The binder covered a surface of a Fibrobacter phage baseplate plug family protein where hydrophobic side chains lie between an exposed loop and a glutamate-rich helix near the C-terminus. Binding was never measured; every structure and outcome here is a computed prediction.

Target sequence: MLEIPFNPSISADQKFQVLIPEQMVITLRLLWNGRASAWFVTVSSDSGELGQFRLVERFPILREHKALSPIKGDIIVLPLSEGQGKPLSEYSALGDSWGMFWISPEELAEWEAANALG

Starting minibinder, 83 residues: MFERMLRHLPPRLHEMVRERFERYAREQGVDDPEELDARELARLGRRFIRRMARRLREEGDKKAGAVAFLFAVALRRLLEELQ

Predicted complex (target, then binder):
């Protein structure tokens, strides 16, 4: 699994690239939507834009696009500490109380087994 | 061995996993998880994973669900490395 570093202090609208191990470079655009109180991520590859996804805890973001996605594995948001942290509905939470991670297909299967995705 | 297992996870996830497992290990009579060899760590770790999964299901402890997942990933990686 790979941590995707993110610093909300830079901008409410950021675009950067991530090398998915042994696969491809993808482009992520992180946009804060103040009305929804959420970060949205637009995921793109060489073949074009896959879509825009709301970042929520416990939900792999590519799940519904799995058959069309060139990306093996998924992107998930995980808590970084045992203690009380900021909720994901808070602008500064992503990168501080929560981390963004790419997980491999094997790790995604483990997540689904442990967390009974509903 | 426990710290070697944690190295299979991104560093920023280590402390949350360590804090929960150290507490569980102490409840099980293990004061320092690093004293566990690979076989003992795997056995206690599988019990811990089940305990954390149960806390998610029965108590809604979402962090326990994340820890169960992370420990399972790290333990699998450790055992693969040791083969």
């Amino acid at each position: 699994m790979l941590e995707i570093p993110f610093n909300p202090s830079i901008s409410a609208d950021q675009k950067f690239q991530v090398l998915i191990p042994e696969q491809m470079v993808i482009t992520l655009r992180l946009l804060w939507n103040g009305r929804a109180s959420a970060w949205f991520v637009t995921v793109s590859s060489d073949s074009g834009e896959l879509g825009q996804f709301r970042l929520v805890e416990r939900f792999p973001i590519l799940r519904e696009h799995k058959a069309l996605s060139p990306i093996k594995g998924d992107i998930i948001v995980l808590p970084l500490s045992e203690g009380q942290g900021k909720p994901l509905s808070e602008y500064s939470a992503l990168g501080d109380s929560w981390g963004m991670f790419w997980i491999s297909p094997e790790e995604l299967a483990e997540w689904e087994a442990a967390n009974a995705l509903g | 061995m426990f710290e070697r297992m944690l190295r299979h996870l991104p560093p920023r996830l280590h402390e949350m996993v360590r804090e929960r497992f150290e507490r569980y290990a102490r409840e099980q009579g293990v004061d320092d998880p690093e004293e566990l060899d690979a076989r003992e760590l795997a056995r206690l770790g599988r019990r811990f994973i089940r305990r954390m999964a149960r806390r998610l299901r029965e108590e809604g402890d979402k962090k326990a669900g994340a820890v169960a997942f992370l420990f399972a990933v790290a333990l699998r990686r450790l055992l693969e490395e040791l083969q």

The binder met this surface mainly through helix 2, the loop before it, and helix 4. Each mutant was built on and compared with the current lead, initially the starting design. Edits always name binder residues.

## Mutant 1: L13S+R20Y

The L13S+R20Y variant was predicted to lose much of its affinity. In helix 2, binder L13 had rested against target L78 and F101, whereas serine only grazed target L80. Binder Y20 still touched target E82 but lacked arginine's salt bridge. Either loss could have contributed.

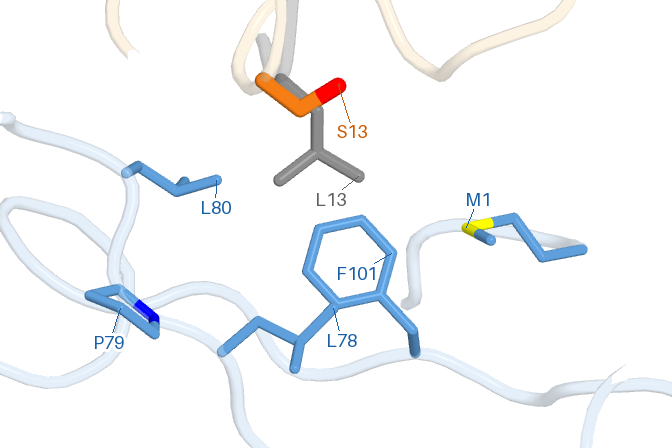
L13S beside target L78, L80 and F101, with the old side chain gray, the new one orange and target residues blue. Throughout, dashed lines are the polar contacts of just the one model drawn; the description keeps to bonds found in a majority of the models.

## Mutant 2: L13M+F69M

With L13M+F69M in place, the binder fell far below the current lead in predicted binding. Binder F69, in helix 4, had nestled among target M1, I103, E107, E110 and W111. The mutant could not be placed reliably, suggesting that flexible methionines, though hydrophobic, lacked the shape needed at one or both sites.

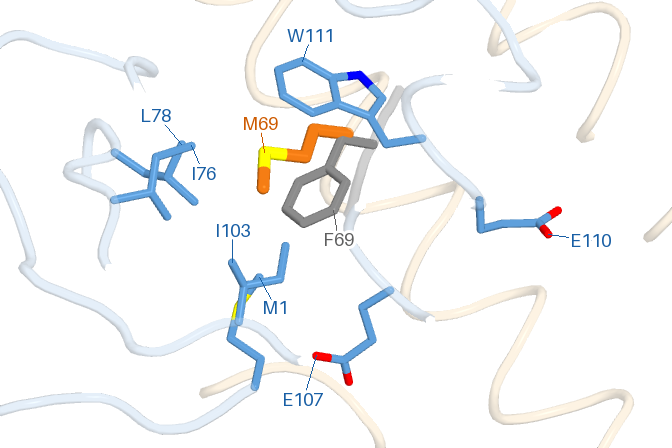
F69M among target M1, I103, E107, E110 and W111.

## Mutant 3: K63R+R76E

K63R+R76E appeared detrimental to modelled binding. In helix 4, binder R63 kept lysine's hydrogen bonds to the backbone of target S81, E82 and G83. R76E replaced a salt bridge to target E110 with two neighbouring negative charges, making repulsion the likelier cause.

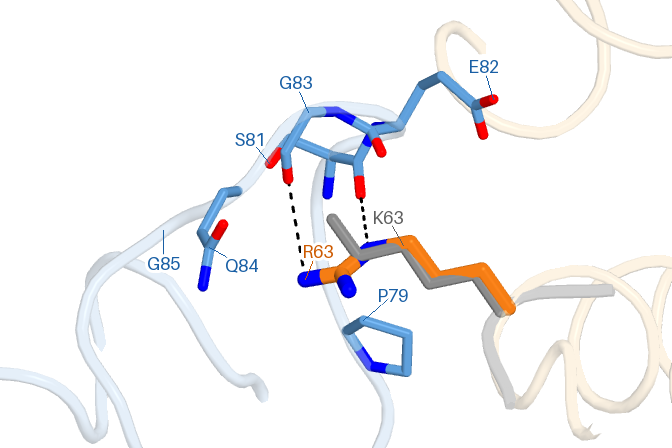
K63R beside target P79, S81, E82 and G83.

## Mutant 4: P10F+V73R

Predicted affinity for P10F+V73R was sharply down. Binder P10, in the loop before helix 2, had lain against target M1 and F101, and binder V73, in helix 4, against target E107 and E110. No dependable bound arrangement emerged; either larger side chain may have crowded the interface.

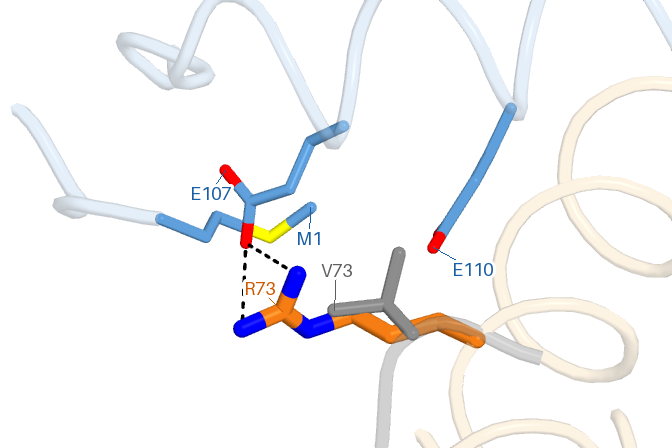
V73R with target M1, E107 and E110.

## Mutant 5: P10T+R12K

The P10T+R12K variant was computed to be a much weaker binder than the current lead. Threonine lost target M1 and only brushed target E3 and F101. In helix 2, binder K12 preserved the salt bridge to target E3 but not arginine's hydrogen bond to the backbone of target G95. Binder L13 also left target L78, suggesting that the whole patch had loosened.

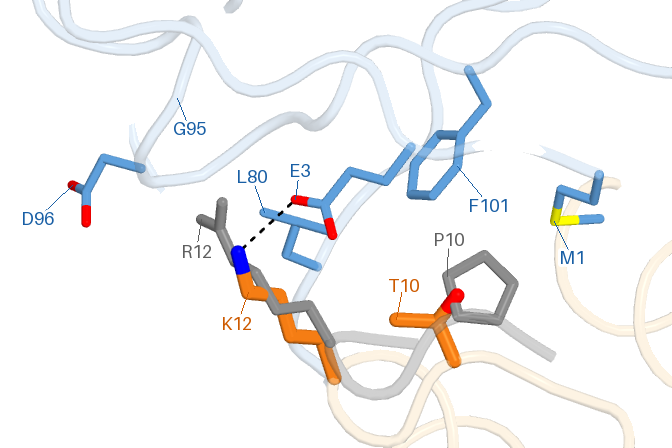
P10T+R12K near target M1, E3, L80, G95 and F101.

## Mutant 6: R12G+E19M

The R12G+E19M variant was predicted to lose affinity. Glycine gave up the links to target E3 and G95 and scarcely reached target L80. Further along helix 2, binder M19 touched target E82 as glutamate had, so the missing arginine seemed the more plausible explanation.

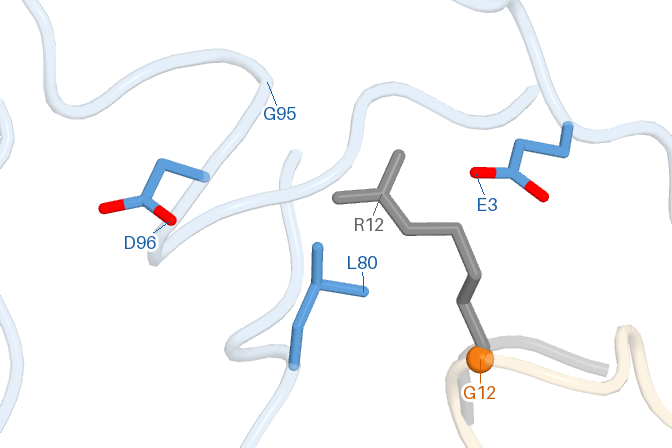
R12G with target E3, L80, G95 and D96.

## Mutant 7: L13A+K63R

With L13A+K63R in place, the binder was predicted to underperform the current lead badly. Alanine, like serine earlier, fell short of target L78 and F101, while binder R63 again held the backbone hydrogen bonds. This pointed toward lost hydrophobic packing, although K63R was never tested alone.

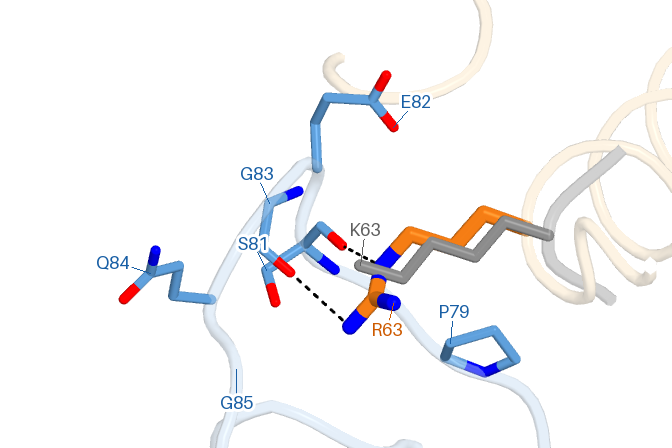
K63R alongside target P79, S81, E82 and G83.

## Mutant 8: P10L+L70G

P10L+L70G appeared highly detrimental to computed binding. Both original residues had contacted target M1, and the mutant's position on the target was uncertain. Losing proline may have relaxed the binder's loop, while glycine removed a hydrophobic side chain and may have destabilized helix 4.

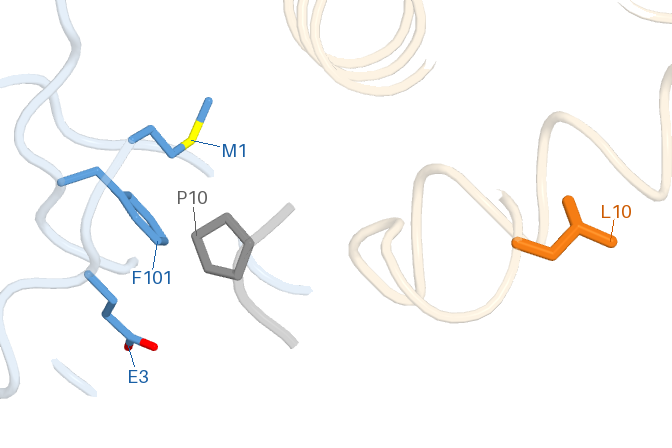
P10L laid onto the earlier design's pose, with target M1, E3 and F101.

## Mutant 9: M16I+K62E

Predicted affinity for M16I+K62E was up, and this mutant became the current lead. Binder K62, in helix 4, had paired with target E57 while lying against the positively charged target R58. Glutamate formed a salt bridge with that arginine instead, plausibly a better charge match. In helix 2, binder I16 kept methionine's contacts with target P79, S81 and E82, perhaps with less flexibility to lose on binding. The two contributions could not be separated.

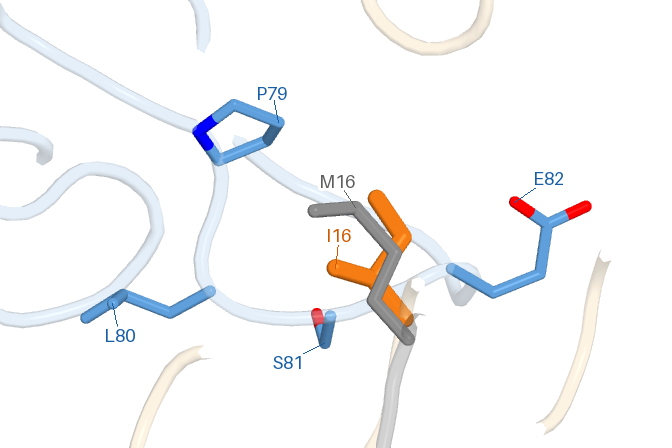
M16I against target P79, L80, S81 and E82.

## Mutant 10: R12G+F69N

The R12G+F69N variant was modelled as a far weaker binder than the current lead. It found no convincing placement. Besides removing the arginine that paired with target E3, it put a small polar amide where a ring had met target M1, L78, I103 and W111, probably weakening two separate anchors.

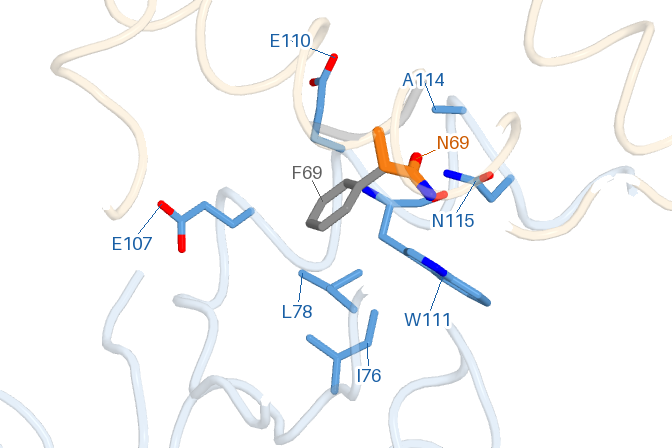
F69N laid onto the earlier design's pose, near target L78, E110 and W111.

## Mutant 11: H14R+I16M

The H14R+I16M variant was expected to give up affinity. Binder position 14, in helix 2, made no lasting target contact with either side chain, and the restored methionine touched the same target residues as isoleucine. Despite small shifts elsewhere, the contacts offered no clear explanation. The result fitted a preference for binder I16, but H14R could also have been responsible.

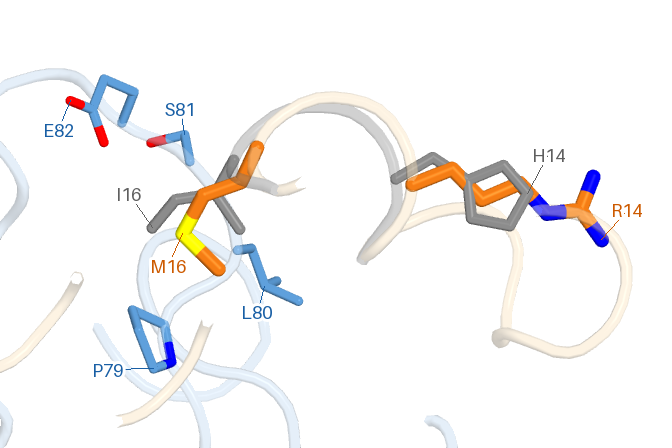
H14R+I16M with target P79, L80, S81 and E82.

## Mutant 12: L56I+K63V

With L56I+K63V in place, the binder trailed the current lead in predicted binding. Valine's side chain cannot donate hydrogen bonds, and those to the backbone of target S81, E82 and G83 disappeared, a likely cost. In helix 3, binder I56 lost leucine's contact with target R58 and merely skimmed target A114 and N115.

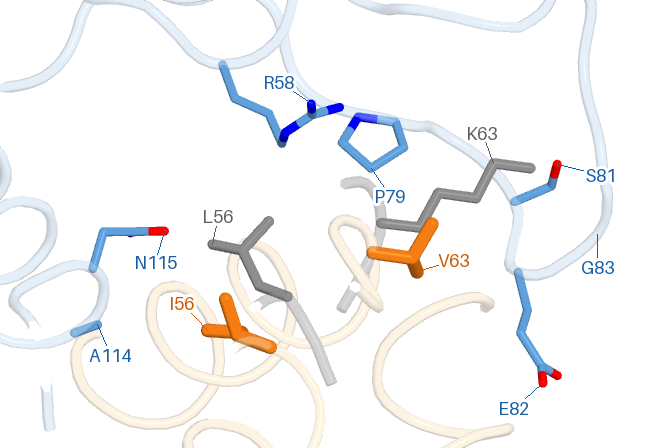
L56I+K63V near target R58, S81, E82, G83, A114 and N115.

## Mutant 13: L70Q+R77Q

L70Q+R77Q appeared severely detrimental to predicted binding. In helix 4, binder L70 had covered target M1, and binder R77 had formed a salt bridge with target E107. Glutamine supplies neither a hydrophobic surface like leucine's nor a positive charge, which may explain why no well-defined complex resulted.

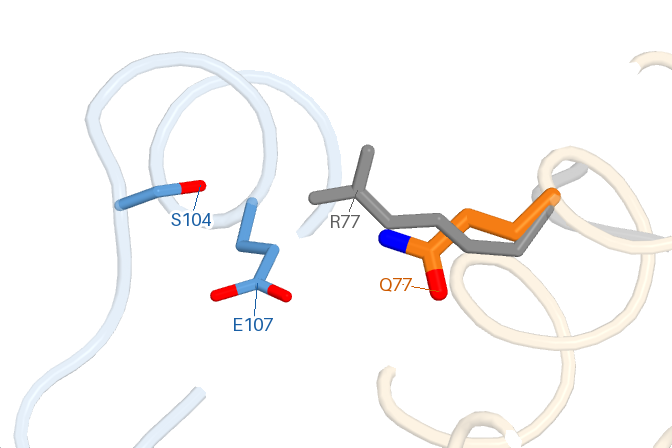
R77Q laid onto the earlier design's pose, beside target S104 and E107.

## Mutant 14: R57Y+F69I

Computed affinity for R57Y+F69I dropped steeply. Binder position 57, in helix 3, touched target G118 before and after. Binder I69 retained target W111 and picked up target A114, but lost target M1, L78, I103 and E110. The shorter, branched side chain apparently could not fill the ring's space.

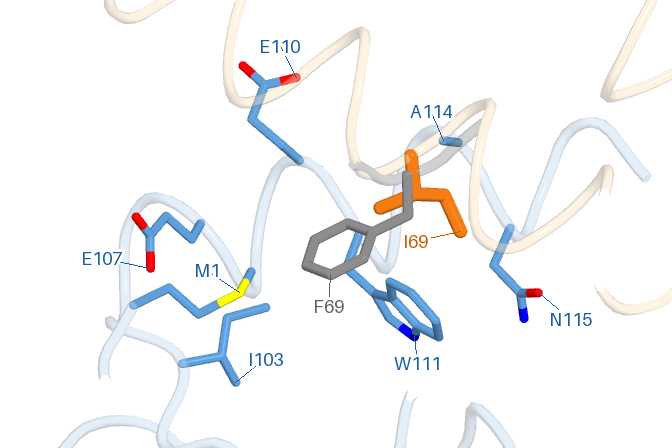
F69I among target M1, I103, E110, W111 and A114.

## Mutant 15: P10I+R12N

The P10I+R12N variant was predicted to bind far more weakly than the current lead. Its placement was too uncertain to assign new contacts. Isoleucine may have reshaped the loop facing target M1 and F101, and neutral asparagine could not reproduce the salt bridge to target E3.

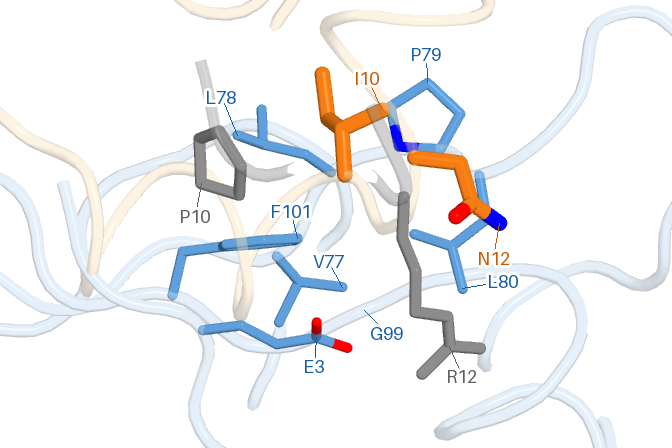
P10I+R12N laid onto the earlier design's pose, with target E3, L78, L80 and F101.

## Mutant 16: A53K+A66V

The A53K+A66V variant was predicted to gain affinity and became the current lead. In helix 4, binder V66 kept alanine's contacts with target R58 and P79 and also reached target L78 and W111, suggesting that its extra methyl groups filled a hydrophobic gap. In helix 3, binder K53 settled against target A114, which alanine had hardly reached. Either edit, or both, could have supplied the gain.

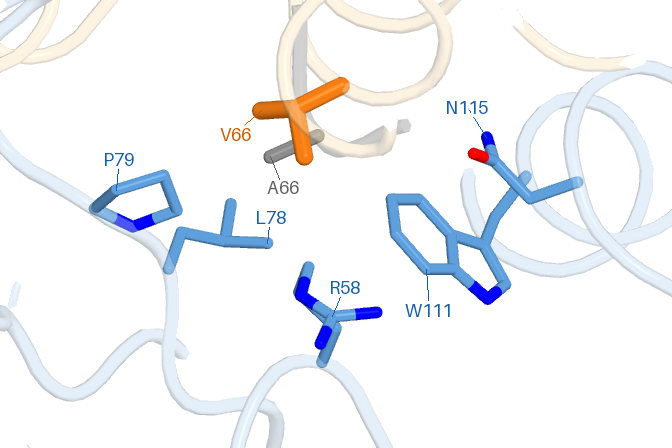
A66V among target R58, L78, P79 and W111.

## Mutant 17: R12Y+F69L

With R12Y+F69L in place, modelled binding fell far short of the current lead's. No reliable bound position was found. Tyrosine lacked the charge to pair with target E3, and leucine probably offered target M1 and W111 less surface than the flat phenyl ring had.

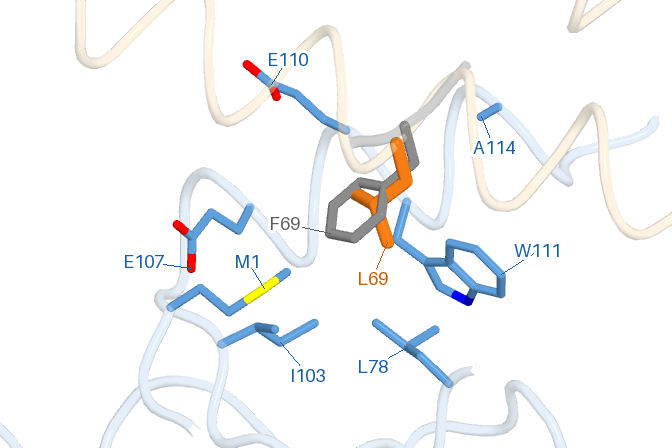
F69L with target M1, E107, E110 and W111.

## Final design

The best design overall was mutant 16, which carried M16I+A53K+K62E+A66V. It was predicted to bind better than the starting design, with a confidently modelled interface.

Final sequence: MFERMLRHLPPRLHEIVRERFERYAREQGVDDPEELDARELARLGRRFIRRMKRRLREEGDEKAGVVAFLFAVALRRLLEELQ

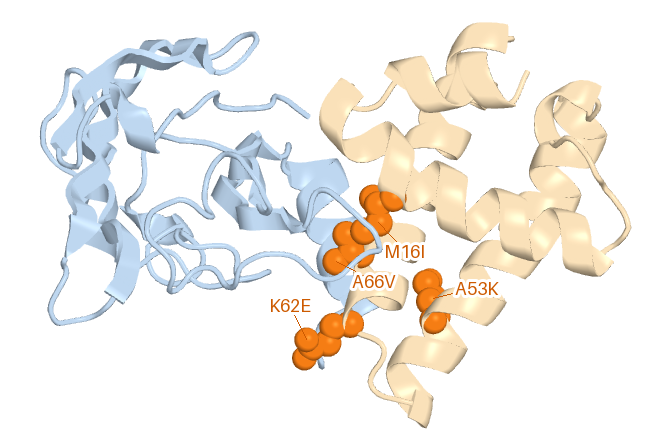
The whole final complex, with the target pale blue, the binder pale orange and side chains that differ from the start as orange spheres.

## What the target wanted

The predictions favored a closely fitted hydrophobic centre: binder P10 and L13 over target M1, L78 and F101, and binder F69 against target M1 and W111, with binder L70 alongside. Every mutant that replaced one of these fared far worse, even with another hydrophobic residue, although edits always came in pairs. Branched side chains at binder positions 16 and 66, isoleucine and valine beside target P79, each featured in an improved pair, as did binder K53 against target A114.

Around that centre, the predictions favored complementary charges and hydrogen-bond donors. Binder R12 engaged target E3 and the backbone of target G95, binder K63 held the backbone of the target's S81 to G83 loop, and binder R20 paired with target E82. Binder R76 and R77 matched the acidic target E106, E107 and E110, while the basic target R58 took an acidic partner in binder E62.

On this evidence, the changes to avoid were shrinking the hydrophobic anchors or making them polar, replacing the loop proline, removing the donors at binder positions 12 and 63, and placing a negative charge opposite target E110.